A tryptophan sits among leucines, valines and an isoleucine at the largely hydrophobic binding site of this target, a conserved Actinomycetes protein with a Zn-ribbon-like motif.

Target sequence: MGEADLAELLAFIPRWLAVVDAETPRQRAAELNELLTMSSSHPRLTDHADGGWHIHYRDDDLGLAGVVRAVVSVGTALHLTGRGMDRLSRCALAECGRAYGDFTRAGRQRYCSHACANRDAVRRFRARRAERSG

Starting binder, an 87-residue minibinder: EDEDMSIREFIEVGIGAFIFAIERVLRRLKQERRDSSDRDRDSLDAEIERIEDLVEEYKDNPEDIDEDDVQKYIFQIIILFLNALIQ

Co-folded model of the target and the binder:
Amino acid sequence: MGEADLAELLAFIPRWLAVVDAETPRQRAAELNELLTMSSSHPRLTDHADGGWHIHYRDDDLGLAGVVRAVVSVGTALHLTGRGMDRLSRCALAECGRAYGDFTRAGRQRYCSHACANRDAVRRFRARRAERSG
Amino acid sequence: EDEDMSIREFIEVGIGAFIFAIERVLRRLKQERRDSSDRDRDSLDAEIERIEDLVEEYKDNPEDIDEDDVQKYIFQIIILFLNALIQ
């Protein structure tokens, strides 16, 4: 139960990141539709480590992976359609790379958190001091 | 049949089960990654606790929370959870 569920969730992550990394609203909508299709609770084939296939049936999908995929897919769709297709991005701090949703009035958020924004600001301040001292 | 899910139906069907599910996944990952940063785990735990508090408030006073606020909080949790899995 736990290993198959974790493997399914990890396989789902790249599909969600495709929504985050989409370059146009049309591309993002297409990726979002793929995500919504993956959230259905149909039997499916899975690929095991040795290349074998087996079928998941519904009781397994009502467990951890099924609930998570459904909530992630629907929640992402509600956010983008309700607030704006451009309100999902990657943090501007390059070493972070985390995704974030933009809930601000202006829609111009650049960092996933205040911590990353502050970290970048402190780095810039220290770099300017080093330039003046060097 | 598959129908459009209202935000209220989404909450009624899923948020408690969703929170339970993501906590189990993260607990499993923490066990497998013994040298992972405690900072990331503590940050997610704090965010989940905030959302659990809001969900409990909603359950006590369901008429006081609009769908937009619930959608916002759910998506904030989704983001934190998926970011933890990406590492």

Nothing here is measured in a lab; every structure and effect is computed. The binder meets the site with its first and third helices, the third covering that tryptophan, the target's W16. All substitutions are in the binder, and each variant is built on the current lead, initially the starting design.

What happens to binding if we go with I74→V + I78→V? It is predicted to weaken. Both shorten third-helix side chains. Position 74 only grazes target V71 either way, but I78 lies against target V71, V72 and G75, and valine keeps only V72. That lost reach is a plausible cause, though neither substitution is tested alone.

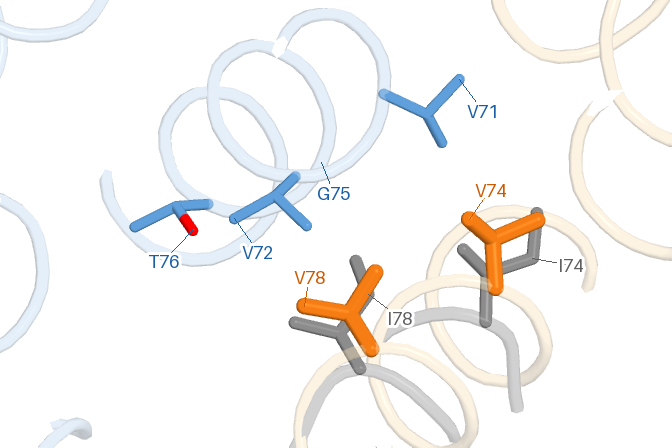
I78→V + I74→V near target V71, V72 and G75, with old side chains gray, new ones orange and target residues blue. The close-ups each come from a single predicted structure, whose polar contacts are dashed; the description keeps to bonds found in a majority of the models.

What is the impact of F10→T + F75→R on binding strength? Predicted strength drops sharply, and the binder can no longer be placed reliably. In the lead, first-helix F10 covers target V71 and V74, while third-helix F75 nestles among target G75, T76, H79, L88 and F103. Polar or charged replacements probably suit these mostly nonpolar surfaces poorly.

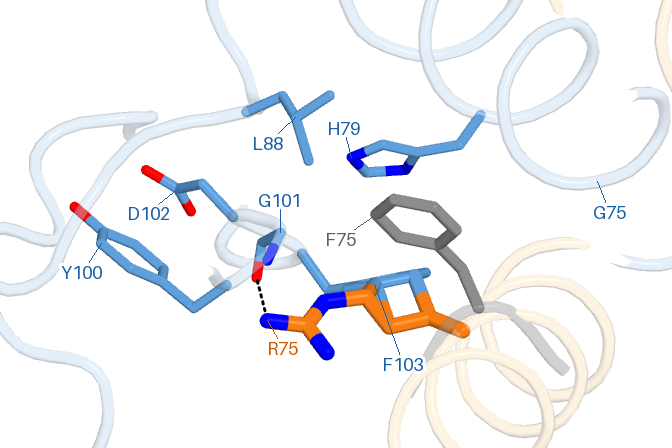
F75→R with target G75, H79, L88 and F103.

How does K72→E + Q76→K stack up against the current lead? Roughly level in predicted binding. Both third-helix positions still touch target F103. E72 gains a salt bridge to target R83, but binder D68 and Q71 lose their hydrogen bonds to that arginine, so the changes may cancel.

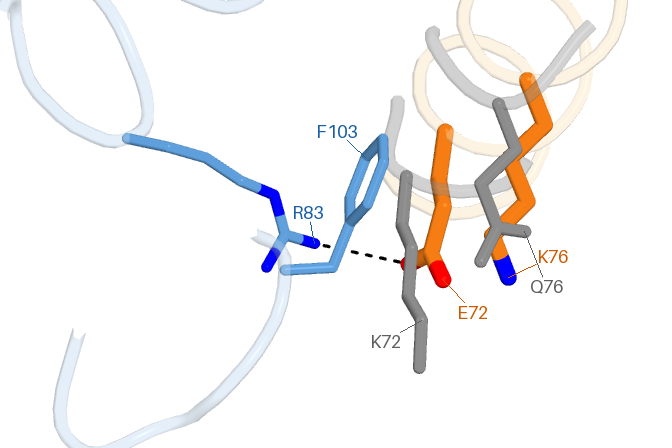
K72→E + Q76→K with target R83 and F103.

Is I74→T + F75→M worth making? Probably, yes: a gain in binding is predicted, and this variant becomes the current lead. T74 gives up a marginal contact with target V71. M75 keeps the ring's contacts except target G75, and binder I79 now reaches target L88, although a few contacts elsewhere lapse. Flexible methionine may fit this recess more easily, but the credit belongs to the pair.

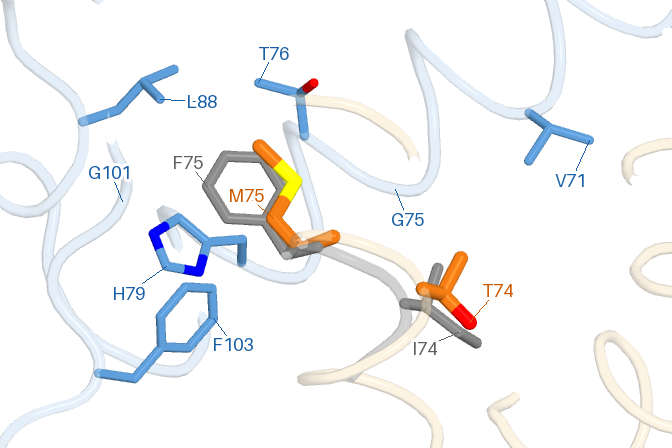
F75→M + I74→T with target V71, T76, H79, L88 and F103.

If T74→F were built, would it beat the current lead? Probably not; it is predicted to fall short. The ring settles against target V71, which threonine did not steadily reach, and binder F10 and F18 gain contacts too. These additions do not explain the decline, but they show that more contact need not mean a better design.

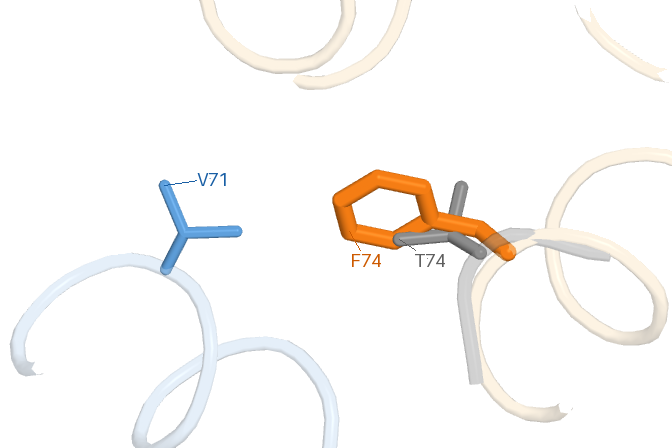
T74→F beside target V71.

What happens to binding with A21→F? The prediction is weaker binding. This first-helix alanine touches only target L64, whereas phenylalanine also reaches target M1, L9 and V68. Binder D68 loses a salt bridge to target R83. The ring may be too bulky for a spot where the two proteins sit close.

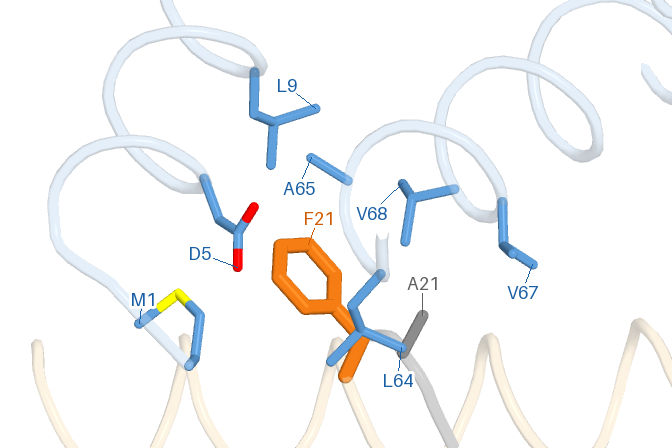
A21→F among target M1, L9, L64 and V68.

How does F18→N + A21→D affect binding strength? Computed strength falls steeply, and the binder shifts on the target. N18 loses the first-helix ring's hold on target V68 and V71, while D21 puts a charge against target L64. Both probably mismatch this greasy patch, and their effects cannot be separated.

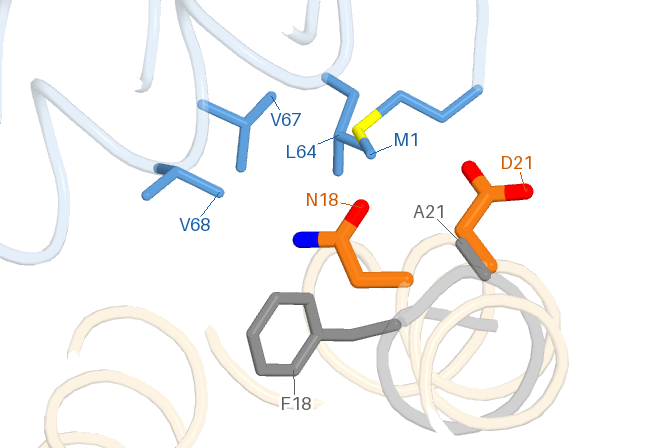
F18→N + A21→D near target L64, V67 and V68, with the old binder laid onto the new pose.

Where does F18→L + N83→Y stand against the current lead? Far behind in predicted binding. L18 still touches target V68 and V71, and Y83, late in the third helix, keeps asparagine's hydrogen bond to the backbone of target A99. Yet the binder shifts, M75 loses target L88, and salt bridges to target R83 and R98 disappear. Preserving local contacts apparently does not guarantee the overall fit.

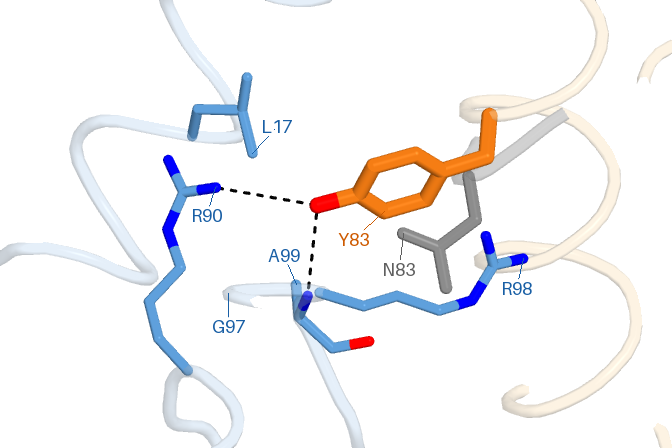
N83→Y with target L17, R98 and A99.

Is I86→M worthwhile? Not for binding, where no change is expected. At the end of the third helix, methionine rests on target I13 and L17 just as isoleucine does, suggesting that either hydrophobic shape serves.

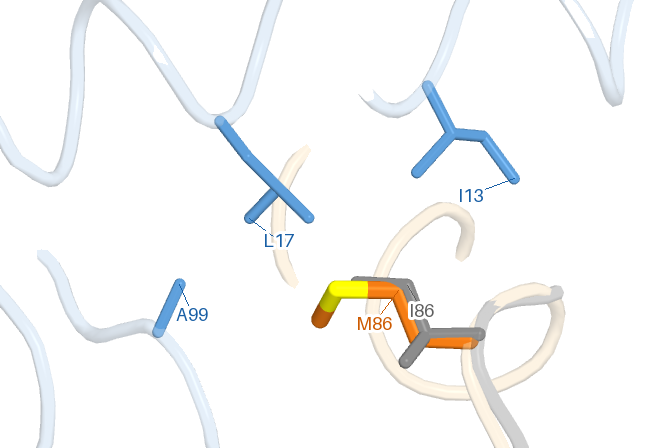
I86→M beside target I13 and L17.

Would an N61→K variant outdo the current lead? Most likely, yes: predicted binding improves, and it takes over as the current lead. Neither side chain at this loop position holds a lasting contact with the target. Elsewhere, binder I7 gains target L78 and binder F10 gains target A70 and V74, while salt bridges to target R83 and R98 are lost. The effect appears indirect, and its mechanism is unclear.

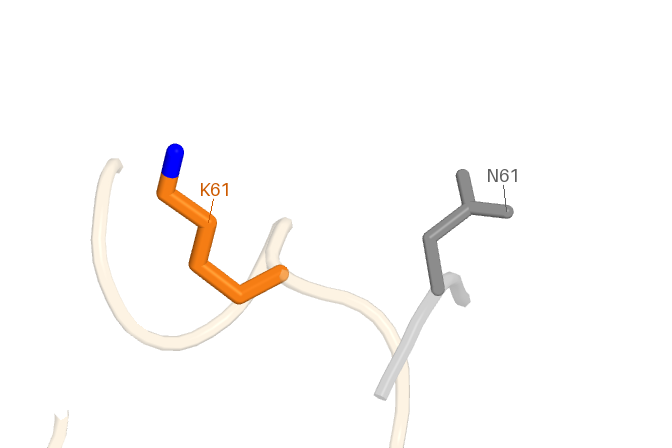
N61→K, with the old binder laid onto the new pose and no target residue close enough to draw.

What does V13→E + R28→L do to binding? Very little, by prediction. First-helix position 13 stays clear of the target. Farther along, L28 merely touches target G2, giving up arginine's hydrogen bonds to the backbone of target M1 and G2. Those bonds seem dispensable, at least in this pairing.

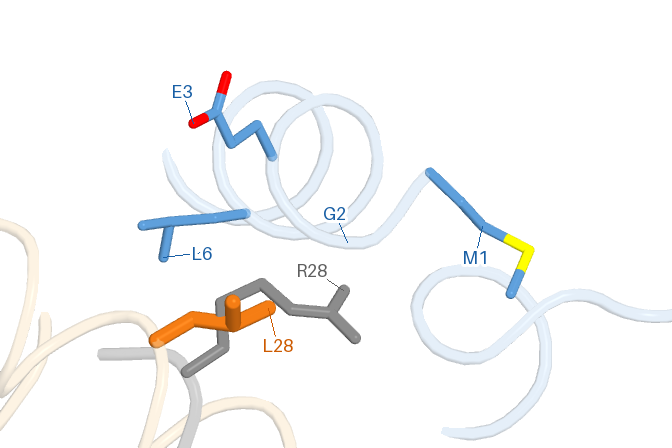
R28→L near target M1, G2, E3 and L6.

What effect does K72→E + T74→F have on binding strength? A large decrease is predicted. E72 again forms a salt bridge with target R83, and F74 presses against target V71 and G75, while binder F10 loses target A70 and binder I11 loses target V74. Since T74→F alone also hurt, the ring is a suspect, perhaps disturbing how the first helix sits.

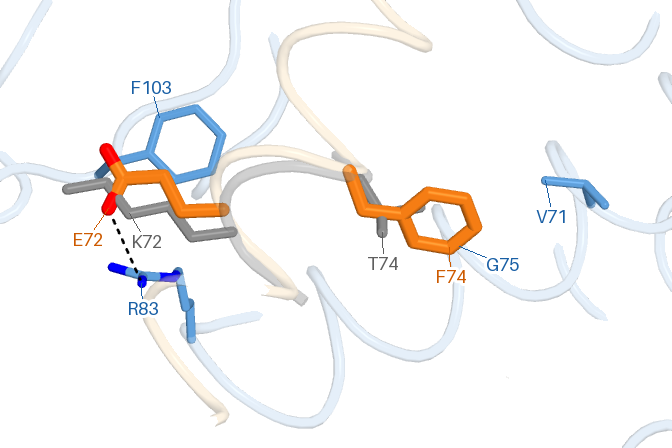
K72→E + T74→F with target V71, G75, R83 and F103.

How does F18→L compare with the current lead? It trails in modelled binding. Phenylalanine here spans target V68, V71 and V72, while leucine only brushes V68, and binder I78 also loses target V71. This isolated substitution suggests that the patch needs the ring's breadth as well as its hydrophobicity.

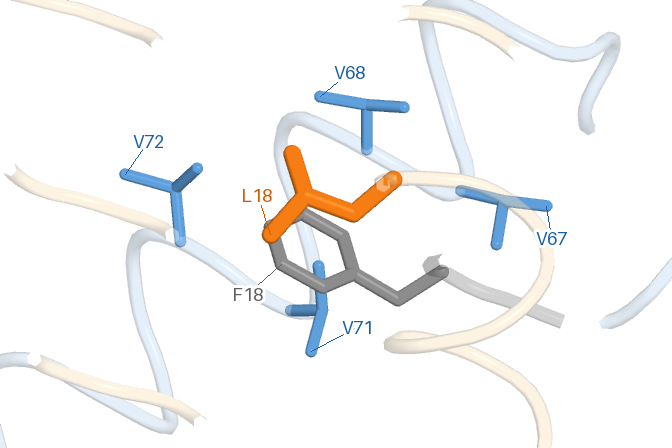
F18→L facing target V68, V71 and V72.

Is R28→V + E47→R worth a try? Probably not; binding is predicted to fall a long way. V28 trades the hydrogen bonds to target M1 and G2 for contact with target L6. On the second helix, R47 forfeits glutamate's salt bridge to target R98. Because R28 was replaced earlier without evident cost, the charge reversal is the likelier culprit, though valine may contribute.

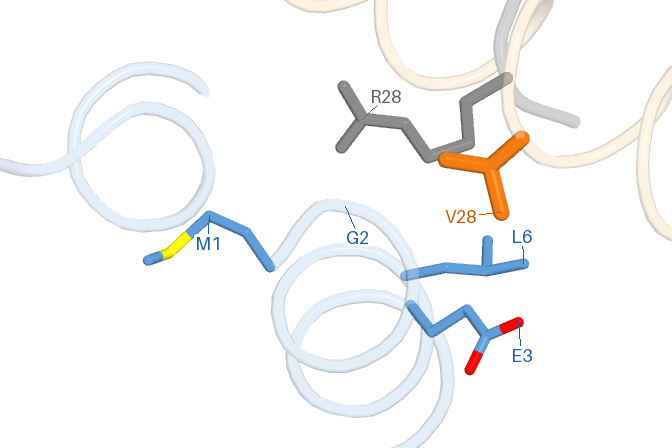
R28→V near target M1, G2, E3 and L6.

If E47→K + I78→V were made, would it beat the current lead? Probably not; it falls far short in the prediction. K47 likewise loses the salt bridge to target R98, and V78 again keeps target V72 but loses V71 and G75. Each change echoes an earlier losing pair, so both are suspect.

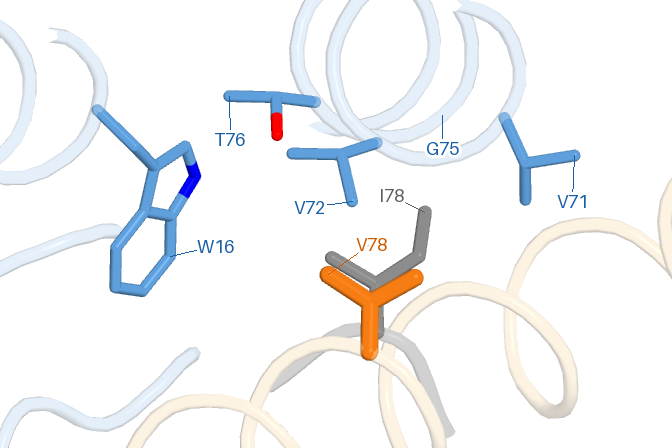
I78→V with target W16, V71, V72 and G75.

What becomes of binding with A21→V + I86→L? It is expected to get much weaker. V21 adds target V68 to its contact with L64, and L86 retains target I13 and L17. However, binder V25, F81 and L85 lose target L9, V68 and L10, respectively. Extra bulk at 21 may wedge the surfaces apart, consistent with the phenylalanine result, but L86 cannot be cleared.

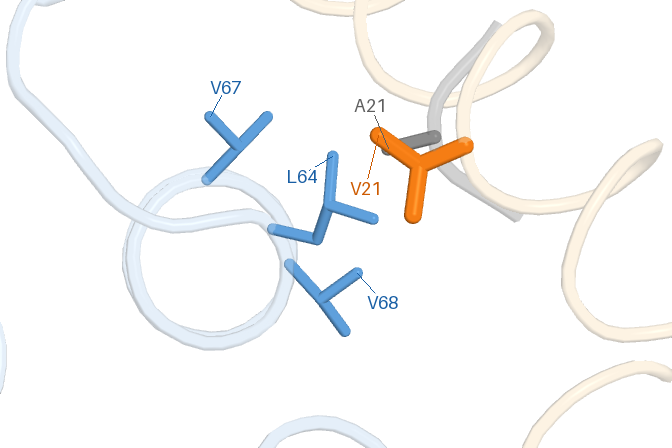
A21→V beside target L64, V67 and V68.

What is the impact of I86→M on the lead that carries K61? Predicted binding strength is essentially unaffected. Methionine again preserves the contacts with target I13 and L17, and a new contact between binder V25 and target M1 brings no evident benefit.

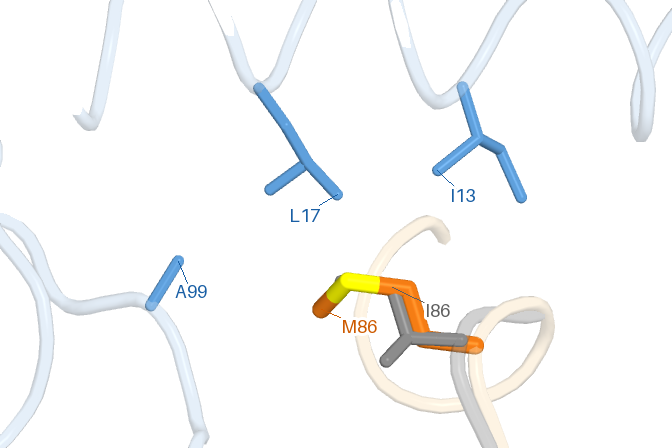
I86→M with target I13, L17 and A99.

The best design carries I74→T + F75→M + N61→K. Its interface is modelled with confidence, and its predicted binding is far better than that of the start.

Final sequence: EDEDMSIREFIEVGIGAFIFAIERVLRRLKQERRDSSDRDRDSLDAEIERIEDLVEEYKDKPEDIDEDDVQKYTMQIIILFLNALIQ

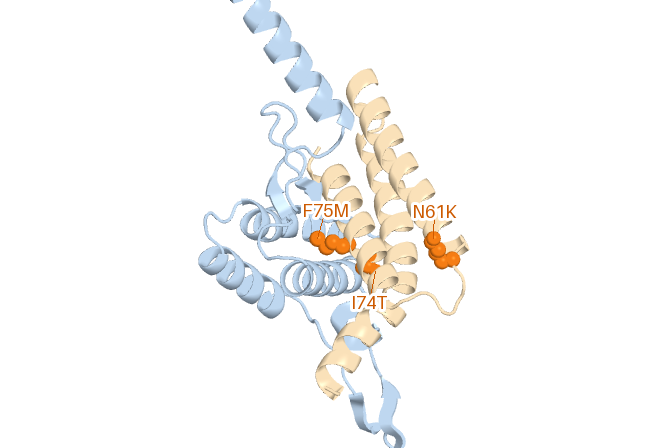
The whole final complex, with the target pale blue, the binder pale orange and side chains that differ from the start as orange spheres.

The predictions favor a closely fitted hydrophobic face on the binder's first and third helices. They favor a broad ring at 18 over target V68, V71 and V72, and a small alanine at 21 against target L64. Evidence from paired substitutions supports keeping F10 and I78 around target V71, M75 between target H79, L88 and F103 alongside a small T74, and an acidic residue at 47 facing target R98. Binder I79 and L82 cover target W16, though neither is varied, and N83 bonds to the backbone of target A99. Position 86 accepts isoleucine or methionine, and lysine is preferred to asparagine at 61 for unclear reasons.

The same predictions argue against bulk at 21, a ring at 74, smaller side chains at 18 or 78, a positive charge at 47, and polar or charged residues on the hydrophobic patches. Fit appears to matter more to this target than added contacts.